Interviewer: The target is ubiquitin-related modifier 1 from Aspergillus oryzae: MTTDTEINPESARPEAHGSLSVTVEFTGGLEMLFSNERKHSVTLPARLSDGGRPSISFLLEYLVKNVMKDERKELFMLEDNVRPGILVLINDADWELEGEEKYELQPADNIVFVSTLHGG

The starting nanobody, numbered sequentially along its chain, is: EVQLVESGGGVVQPGGSLRLSCAASGFTFDSYSMYWYRQAAGIERELIAAIKRSGEPLYVDSVKGRFTISRDNSENTMYLQMNSLRAEDTGLYYCARSPRPRRERRGGGGGGMSWGQGTLVTVSS

Folding the sequences together gives this model.
């Protein structure tokens, strides 16, 4: 009955050393660019060098630089943002409802990137 | 009460077709983006198609050209027409309603995804 020994991130996690952890998921084929792994735990600085907080924009650059294992960066990013056709969900909500690339990340956020094709 | 009820699943041979329906009630249907998710055995469910409030459809590559998502706001119903079915399309298909836009401070309680019960699609030779 005592198998739940993990600290709940929302209830007890300190930010004392300036880090922020989120989960990133890649689906719809994007996982091939990231070691064929759907889920990634990502730790970011809680504050950027300019004093600001990390946004989705910061996360995108971090992922390309530090997590992506495929050299075809244009399949994920184009002109400093996600490639057109990538659906971004922030805690299940379409990122257009949350401020898109300017959304400021929160501890334990779940960010999902889905490669889609416009069917229209 | 929000309800999403999927129907139309069944057993079909490869190359066959099925049409799934999602009857929605308990909310203003045309105010929400709607999704189809699929869950194969041993795998977490994944989004395969979305239809925005505008009617704009989006598809993952594995279903593009074979599946068509649509909505009929007058009937509060979303559809998934599945053609050219393959064995890898076998799974539980879930209708889902997007969360509402967050109008409150970040970190407050937000709406979650609303889910249907799932309808089983089996593609077998």
């Amino acid at each position: 009955m005592t198998t739940d020994t993990e600290i709940n991130p929302e209830s007890a996690r300190p930010e004392a050393h300036g880090s922020l952890s989120v989960t990133v998921e890649f689906t719809g084929g994007l996982e091939m660019l990231f070691s064929n792994e759907r889920k990634h735990s990502v730790t970011l600085p809680a504050r950027l060098s300019d004093g600001g907080r990390p946004s989705i924009s910061f996360l995108l650059e971090y992922l390309v630089k530090n997590v992506m294992k495929d050299e075809r960066k244009e399949l994920f990013m184009l002109e400093d943002n996600v490639r057109p056709g990538i659906l971004v969900l922030i805690n299940d909500a379409d990122w257009e409802l949350e401020g898109e690339e300017k959304y400021e990340l929160q501890p334990a956020d779940n960010i999902v990137f889905v490669s889609t094709l416009h069917g229209g | 009460e929000v309800q999403l009820v999927e129907s139309g699943g069944g057993v079909v041979q490869p190359g066959g077709s099925l049409r799934l329906s999602c009857a929605a009630s308990g909310f203003t249907f045309d105010s929400y983006s709607m999704y189809w998710y699929r869950q194969a055995a041993g795998i977490e469910r994944e989004l395969i198609a979305a239809i925005k409030r505008s009617g704009e459809p989006l598809y993952v590559d594995s279903v593009k050209g074979r599946f068509t998502i649509s909505r009929d706001n007058s009937e509060n119903t979303m559809y998934l027409q599945m053609n050219s079915l393959r064995a890898e399309d076998t799974g539980l298909y879930y209708c889902a309603r997007s969360p509402r836009p967050r109008r409150e401070r970040r970190g407050g309680g937000g709406g979650g995804m609303s889910w249907g019960q799932g309808t089983l699609v089996t593609v077998s030779s």

Designer: Every structure and effect here is a prediction, with no binding measurements behind it.

Interviewer: The first mutant has P to I at position 99 and R to F at position 106, in the binder's CDR3 loop. P99 rests against target D92 and A93, while R106 has no stable partner. What happens?

Designer: It ranks worse, so the starting design remains the incumbent. F106 meets target N91 and D92, but I99 keeps only D92, and binder M113 loses its contact there. A branched side chain may fit poorly at 99, though either replacement could be responsible.

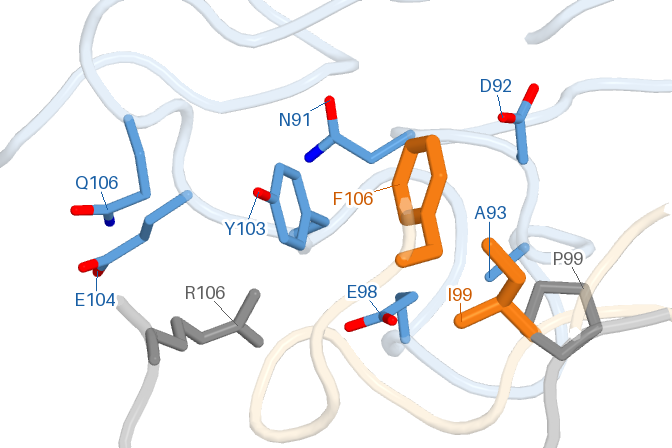
P to I at position 99 and R to F at position 106 near target N91, D92 and A93, with old side chains gray, new ones orange and target residues blue. Only one of the repeated predictions is pictured each time, with dashes for its possible hydrogen bonds; only those that persist from model to model count as bonds in the text.

Interviewer: What about S to E at position 98? That CDR3 serine makes no lasting target contact.

Designer: Predicted binding is stronger, and this becomes the incumbent. Binder E98 lies against target L97. A longer polar side chain may suit the site, although that contact need not be the cause.

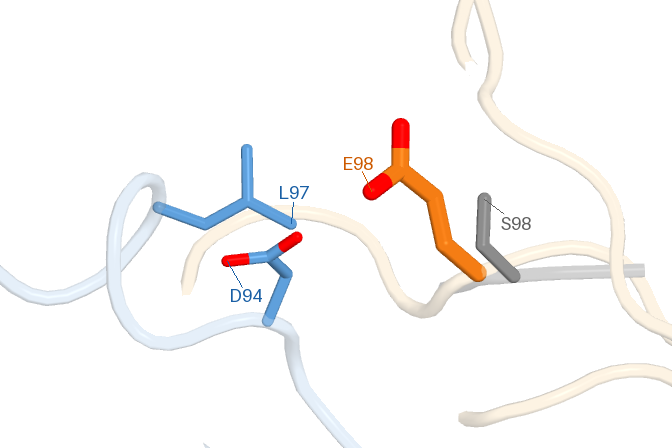
S to E at position 98, with target D94 and L97.

Interviewer: Next come P to R at position 57 and R to L at position 100. In CDR2, P57 touches target G119 and shares a backbone hydrogen bond with it; binder R100 grazes target E98.

Designer: The pair outperforms the incumbent in silico, and both are carried forward. R57 keeps the backbone bond, and L100 still only grazes target E98. The contacts don't explain the gain or show which replacement supplies it.

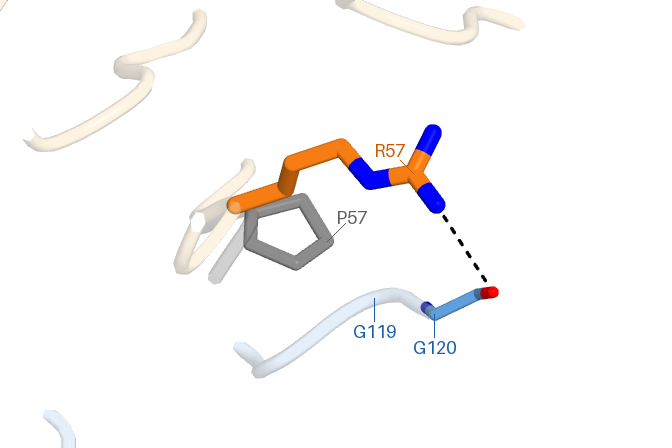
P to R at position 57, with target G119 and G120.

Interviewer: And R to M at position 102, where the binder has a backbone hydrogen bond to target E98?

Designer: The ranking hardly moves, so R102 stays. M102 preserves the bond and packs against target N91 and E98, while binder L58 leaves target H118 and binder E98 leaves target L97. The gains and losses may cancel.

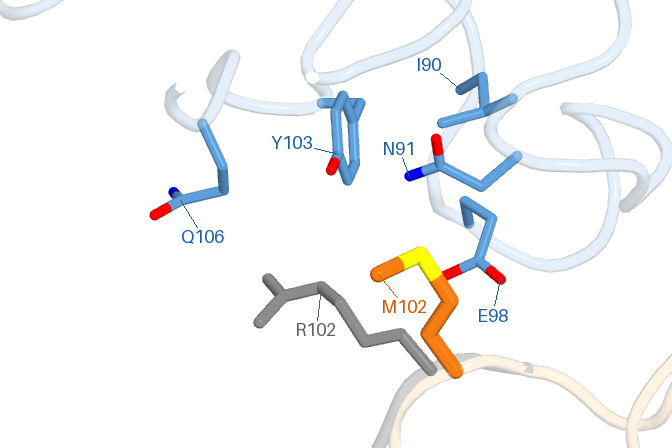
R to M at position 102, with target N91, E98, Y103 and Q106.

Interviewer: Take Y to Q at position 59 with P to R at position 99. Binder Y59 pairs its backbone with target L117 and touches G119; binder P99 sits on target D92 and A93.

Designer: Predicted affinity falls sharply, and neither is kept. Q59 holds the backbone bond but loses target G119, and binder E56 and R57 lose their hydrogen bonds to the target's tail. R99 adds a bond to the backbone of target N91. A loosened tail could outweigh that, but the two effects aren't separated.

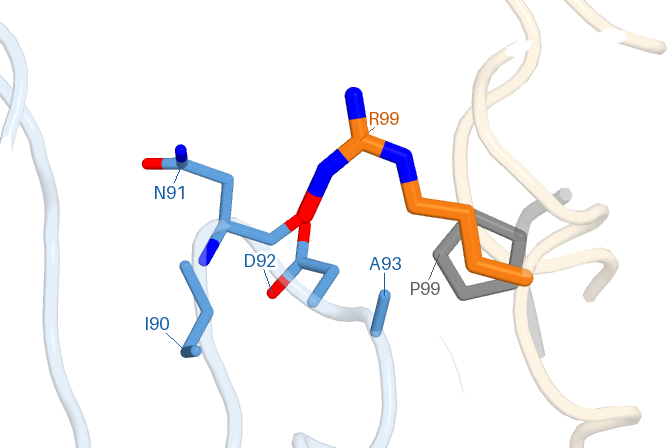
P to R at position 99, with target N91, D92 and A93.

Interviewer: What of K to N at position 52 with R to G at position 53? In CDR2, K52 forms salt bridges with target D94 and E96, and R53 brushes target L97.

Designer: This mutant ranks far worse and is dropped. The binder can't be placed reliably, so there are no new contacts to describe. Removing a positive charge from between two acidic residues is a plausible cause, though glycine could also loosen the loop.

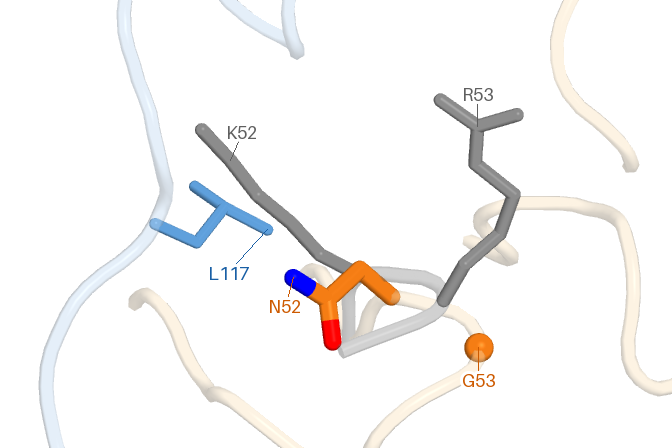
K to N at position 52 and R to G at position 53, with target L117 and the old binder overlaid on the new pose.

Interviewer: Suppose K to N at position 52 comes with L to W at position 58. Binder K52 has those salt bridges, and L58 lies against target T116 and H118.

Designer: Predicted binding is much weaker, and the incumbent stands. Again the binding position is uncertain. The shared loss of K52 suggests its salt bridges anchor the binder, but that replacement never appears alone, and bulky tryptophan may carry its own cost.

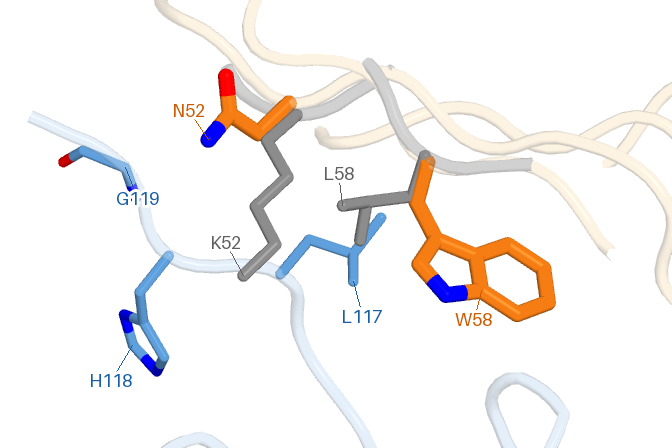
L to W at position 58 and K to N at position 52, with target L117, H118 and G119 and the old binder overlaid on the new pose.

Interviewer: How about L to T at position 58 and Y to L at position 59? Between them, the old residues contact the target's tail from T116 to G119.

Designer: It ranks about level, and neither is adopted. T58 shifts to target L87 and V114, while L59 loses the backbone bond and merely skims target T116. Binder Y35 gains contact with target L89 and a hydrogen bond to the D92 backbone, which may compensate.

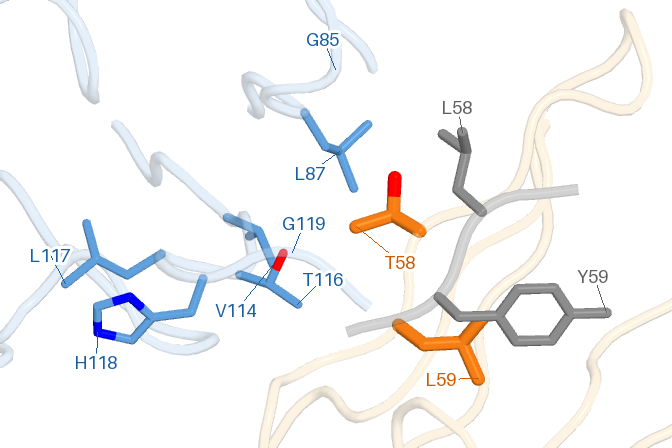
L to T at position 58 and Y to L at position 59, with target L87, V114 and T116 to G119.

Interviewer: What does P to M at position 99 do alone, given the proline's contacts with target D92 and A93?

Designer: Predicted affinity is essentially unchanged, so proline stays. M99 touches the same two residues. A flexible, unbranched side chain seems to fit without offering anything extra.

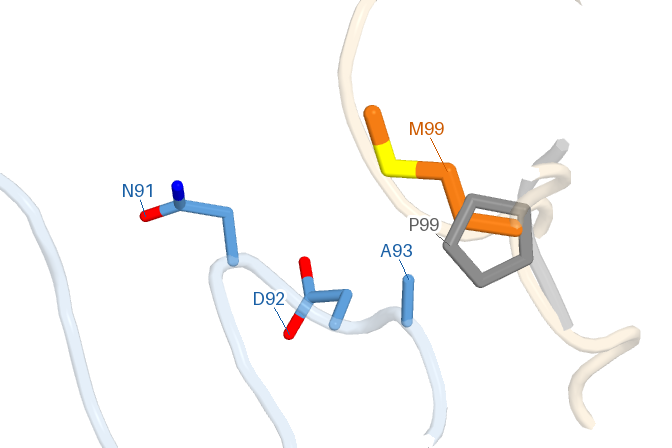
P to M at position 99, with target N91, D92 and A93.

Interviewer: And R to T at position 57, whose backbone bonds to target G119?

Designer: It performs much like the incumbent, which keeps R57. T57 makes the same bond, presumably because an interaction between backbones depends little on the side chain.

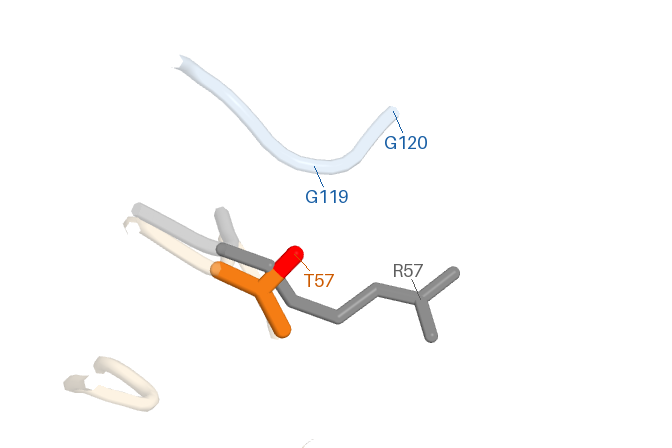
R to T at position 57, with target G119 and G120.

Interviewer: Now E to Y at position 56 and E to I at position 98. Binder E56 touches and hydrogen-bonds to target H118, and binder E98 rests on target L97.

Designer: Together they are predicted to impair binding severely, and both glutamates stay. Y56 retains the H118 interactions, while I98 moves onto target A93 and D94. Binder L58 loses target H118, and binder R102 loses its bond to target E98, though hydrogen bonds form elsewhere. A hydrophobic group against charged D94 may be costly, but the tyrosine could contribute too.

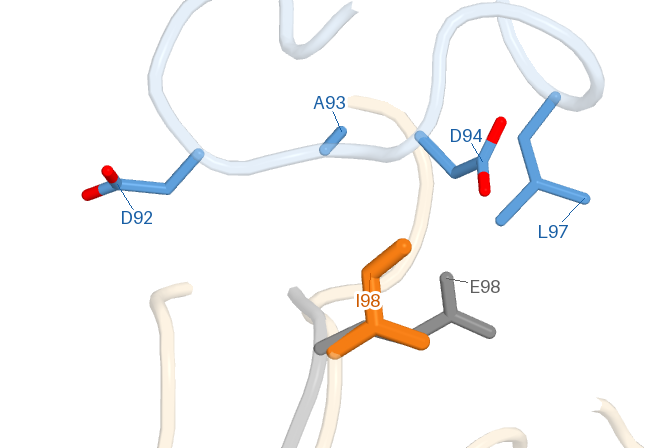
E to I at position 98, with target D92, A93, D94 and L97.

Interviewer: What about P to G at position 99, removing the ring that sits on target D92 and A93?

Designer: Predicted affinity rises greatly, making this the incumbent. G99 forms a hydrogen bond with target D92, backbone to backbone, and binder R105 bonds to the backbone of target N91. Binder E98 leaves target L97 and lies near D94. Proline has no amide hydrogen to donate, but methionine has one and brings no gain, so glycine's small size and flexibility probably allow the close approach.

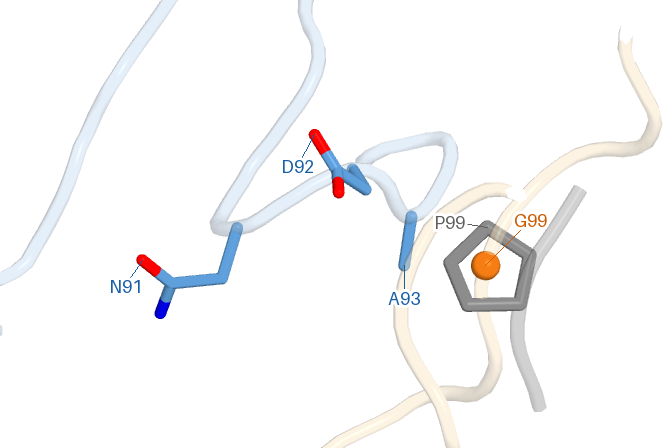
P to G at position 99, with target N91, D92 and A93.

Interviewer: Consider R to M at position 103 with G to R at position 112. Binder R103 bonds to the backbone of target L97, and G112 scarcely reaches target D92.

Designer: Predicted binding holds steady, and the incumbent is retained. R112 gains a salt bridge with target D92 and a bond to the N91 backbone, while M103 has no consistent partner. One attachment may simply be traded for another.

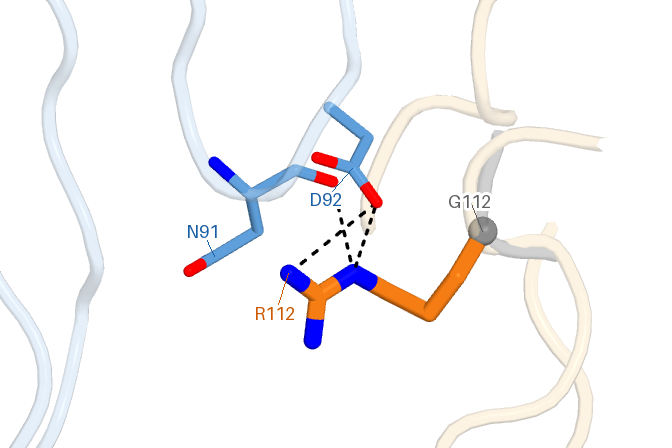
G to R at position 112, with target N91 and D92.

Interviewer: And R to P at position 102? That arginine now touches target Q106, besides its backbone bond with target E98.

Designer: There is no appreciable change in rank, so R102 remains. P102 only brushes target E98, but binder R103 forms a salt bridge with that residue, perhaps making up the difference.

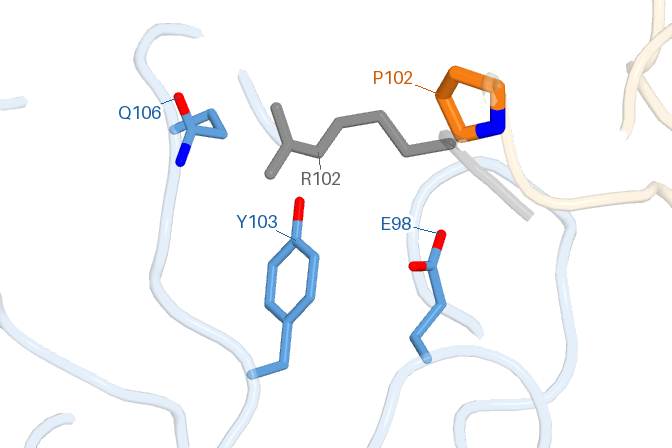
R to P at position 102, with target E98, Y103 and Q106.

Interviewer: What follows from L to M at position 100, where leucine lightly touches target A93 and E98?

Designer: The mutant roughly ties in silico, and L100 stays. Methionine makes the same glancing contacts, suggesting this side chain contributes little directly.

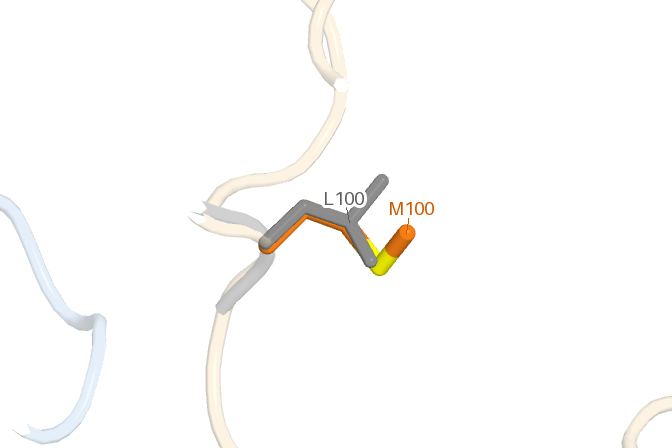
L to M at position 100, with no target residue near enough to draw.

Interviewer: How about E to V at position 98? The binder's glutamate sits near target D94, another negative charge.

Designer: It underperforms in silico, so glutamate is kept. V98 touches target A93, and removing the like charges brings no net benefit. Together with the isoleucine mutant, this suggests that branched hydrophobic residues suit this polar spot poorly, though the contacts don't reveal what glutamate provides.

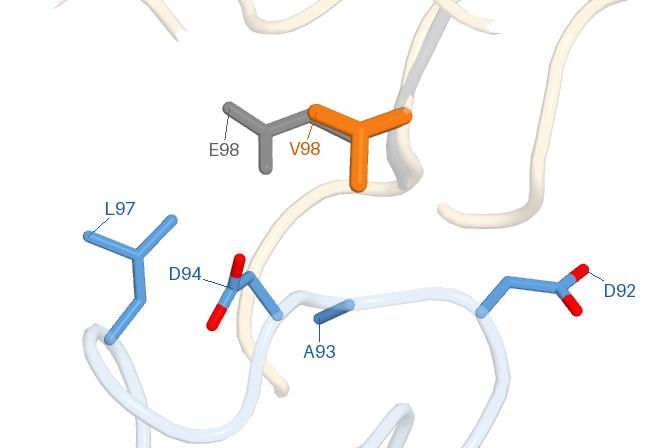
E to V at position 98, with target D92, A93, D94 and L97.

Interviewer: What about reversing a charge with R to D at position 57? The arginine touches target G120 and pairs its backbone with G119.

Designer: Predicted affinity is about the same, and R57 stays. D57 loses the G120 contact but keeps the backbone bond, as proline and threonine do. Charge appears unimportant here.

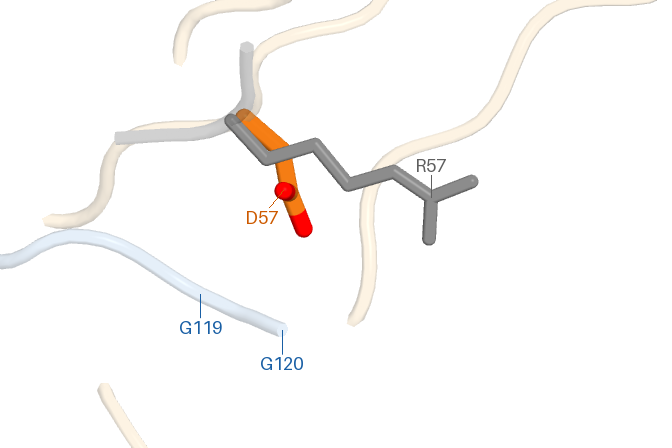
R to D at position 57, with target G119 and G120.

Interviewer: And G to Y at position 112, where glycine just grazes target D92?

Designer: It ranks alongside the incumbent and isn't adopted. Y112 settles against target N91 and D92, but binder R105 loses its bond to N91, and binder E56 and L58 lose interactions with target H118. The added packing seems to be offset.

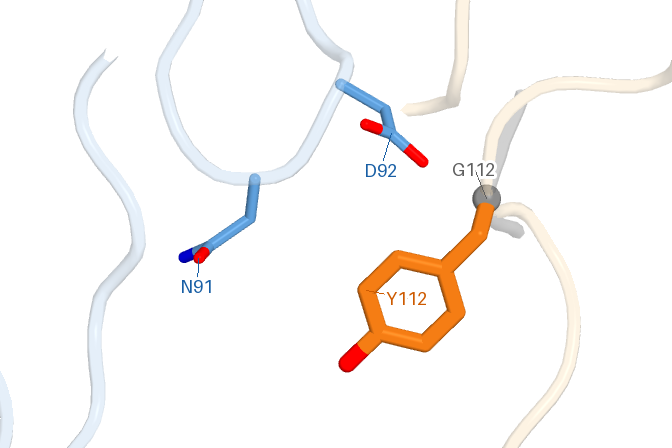
G to Y at position 112, with target N91 and D92.

Interviewer: Which design is best overall?

Designer: The one combining P to R at position 57, S to E at position 98, P to G at position 99 and R to L at position 100. It ranks far better than the start, with a confidently predicted interface. Its sequence is: EVQLVESGGGVVQPGGSLRLSCAASGFTFDSYSMYWYRQAAGIERELIAAIKRSGERLYVDSVKGRFTISRDNSENTMYLQMNSLRAEDTGLYYCAREGLPRRERRGGGGGGMSWGQGTLVTVSS

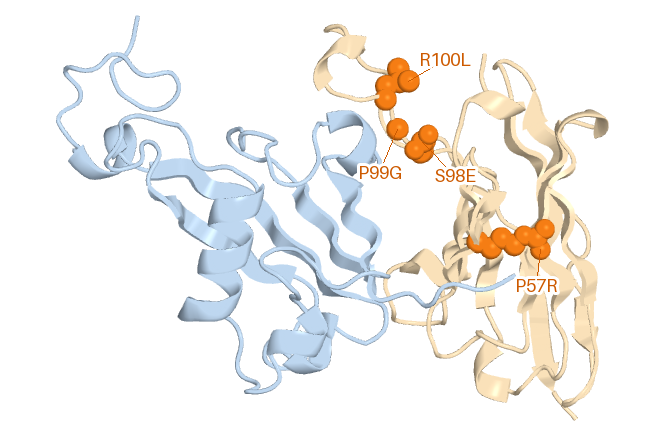
The whole final complex, with the target pale blue, the binder pale orange and side chains that differ from the start as orange spheres.

Interviewer: So what does this target want from a binder?

Designer: The predictions favor a CDR3 backbone that lies close to target N91 and D92, with glycine at binder position 99 the clearest preference. At binder 98 they favor glutamate over serine or valine, despite the nearby negative charge. They also appear to favor lysine at 52, facing target D94 and E96, although that evidence comes from paired replacements.

Binder positions 56 to 59 hold the target's tail, partly through backbone bonds. The best design has glutamate, leucine and tyrosine at 56, 58 and 59, while 57 accepts arginine, threonine or aspartate. Framework contacts, including binder E44 with target R38 and K39, complete the modelled interface but are untested.

Binder positions 100, 102 and 112 tolerate some variety, and extra packing at 102 or 112 brings no predicted gain. The predictions argue against branched hydrophobic residues at 98 and, less certainly, against losing the charge at 52 or putting isoleucine or arginine at 99.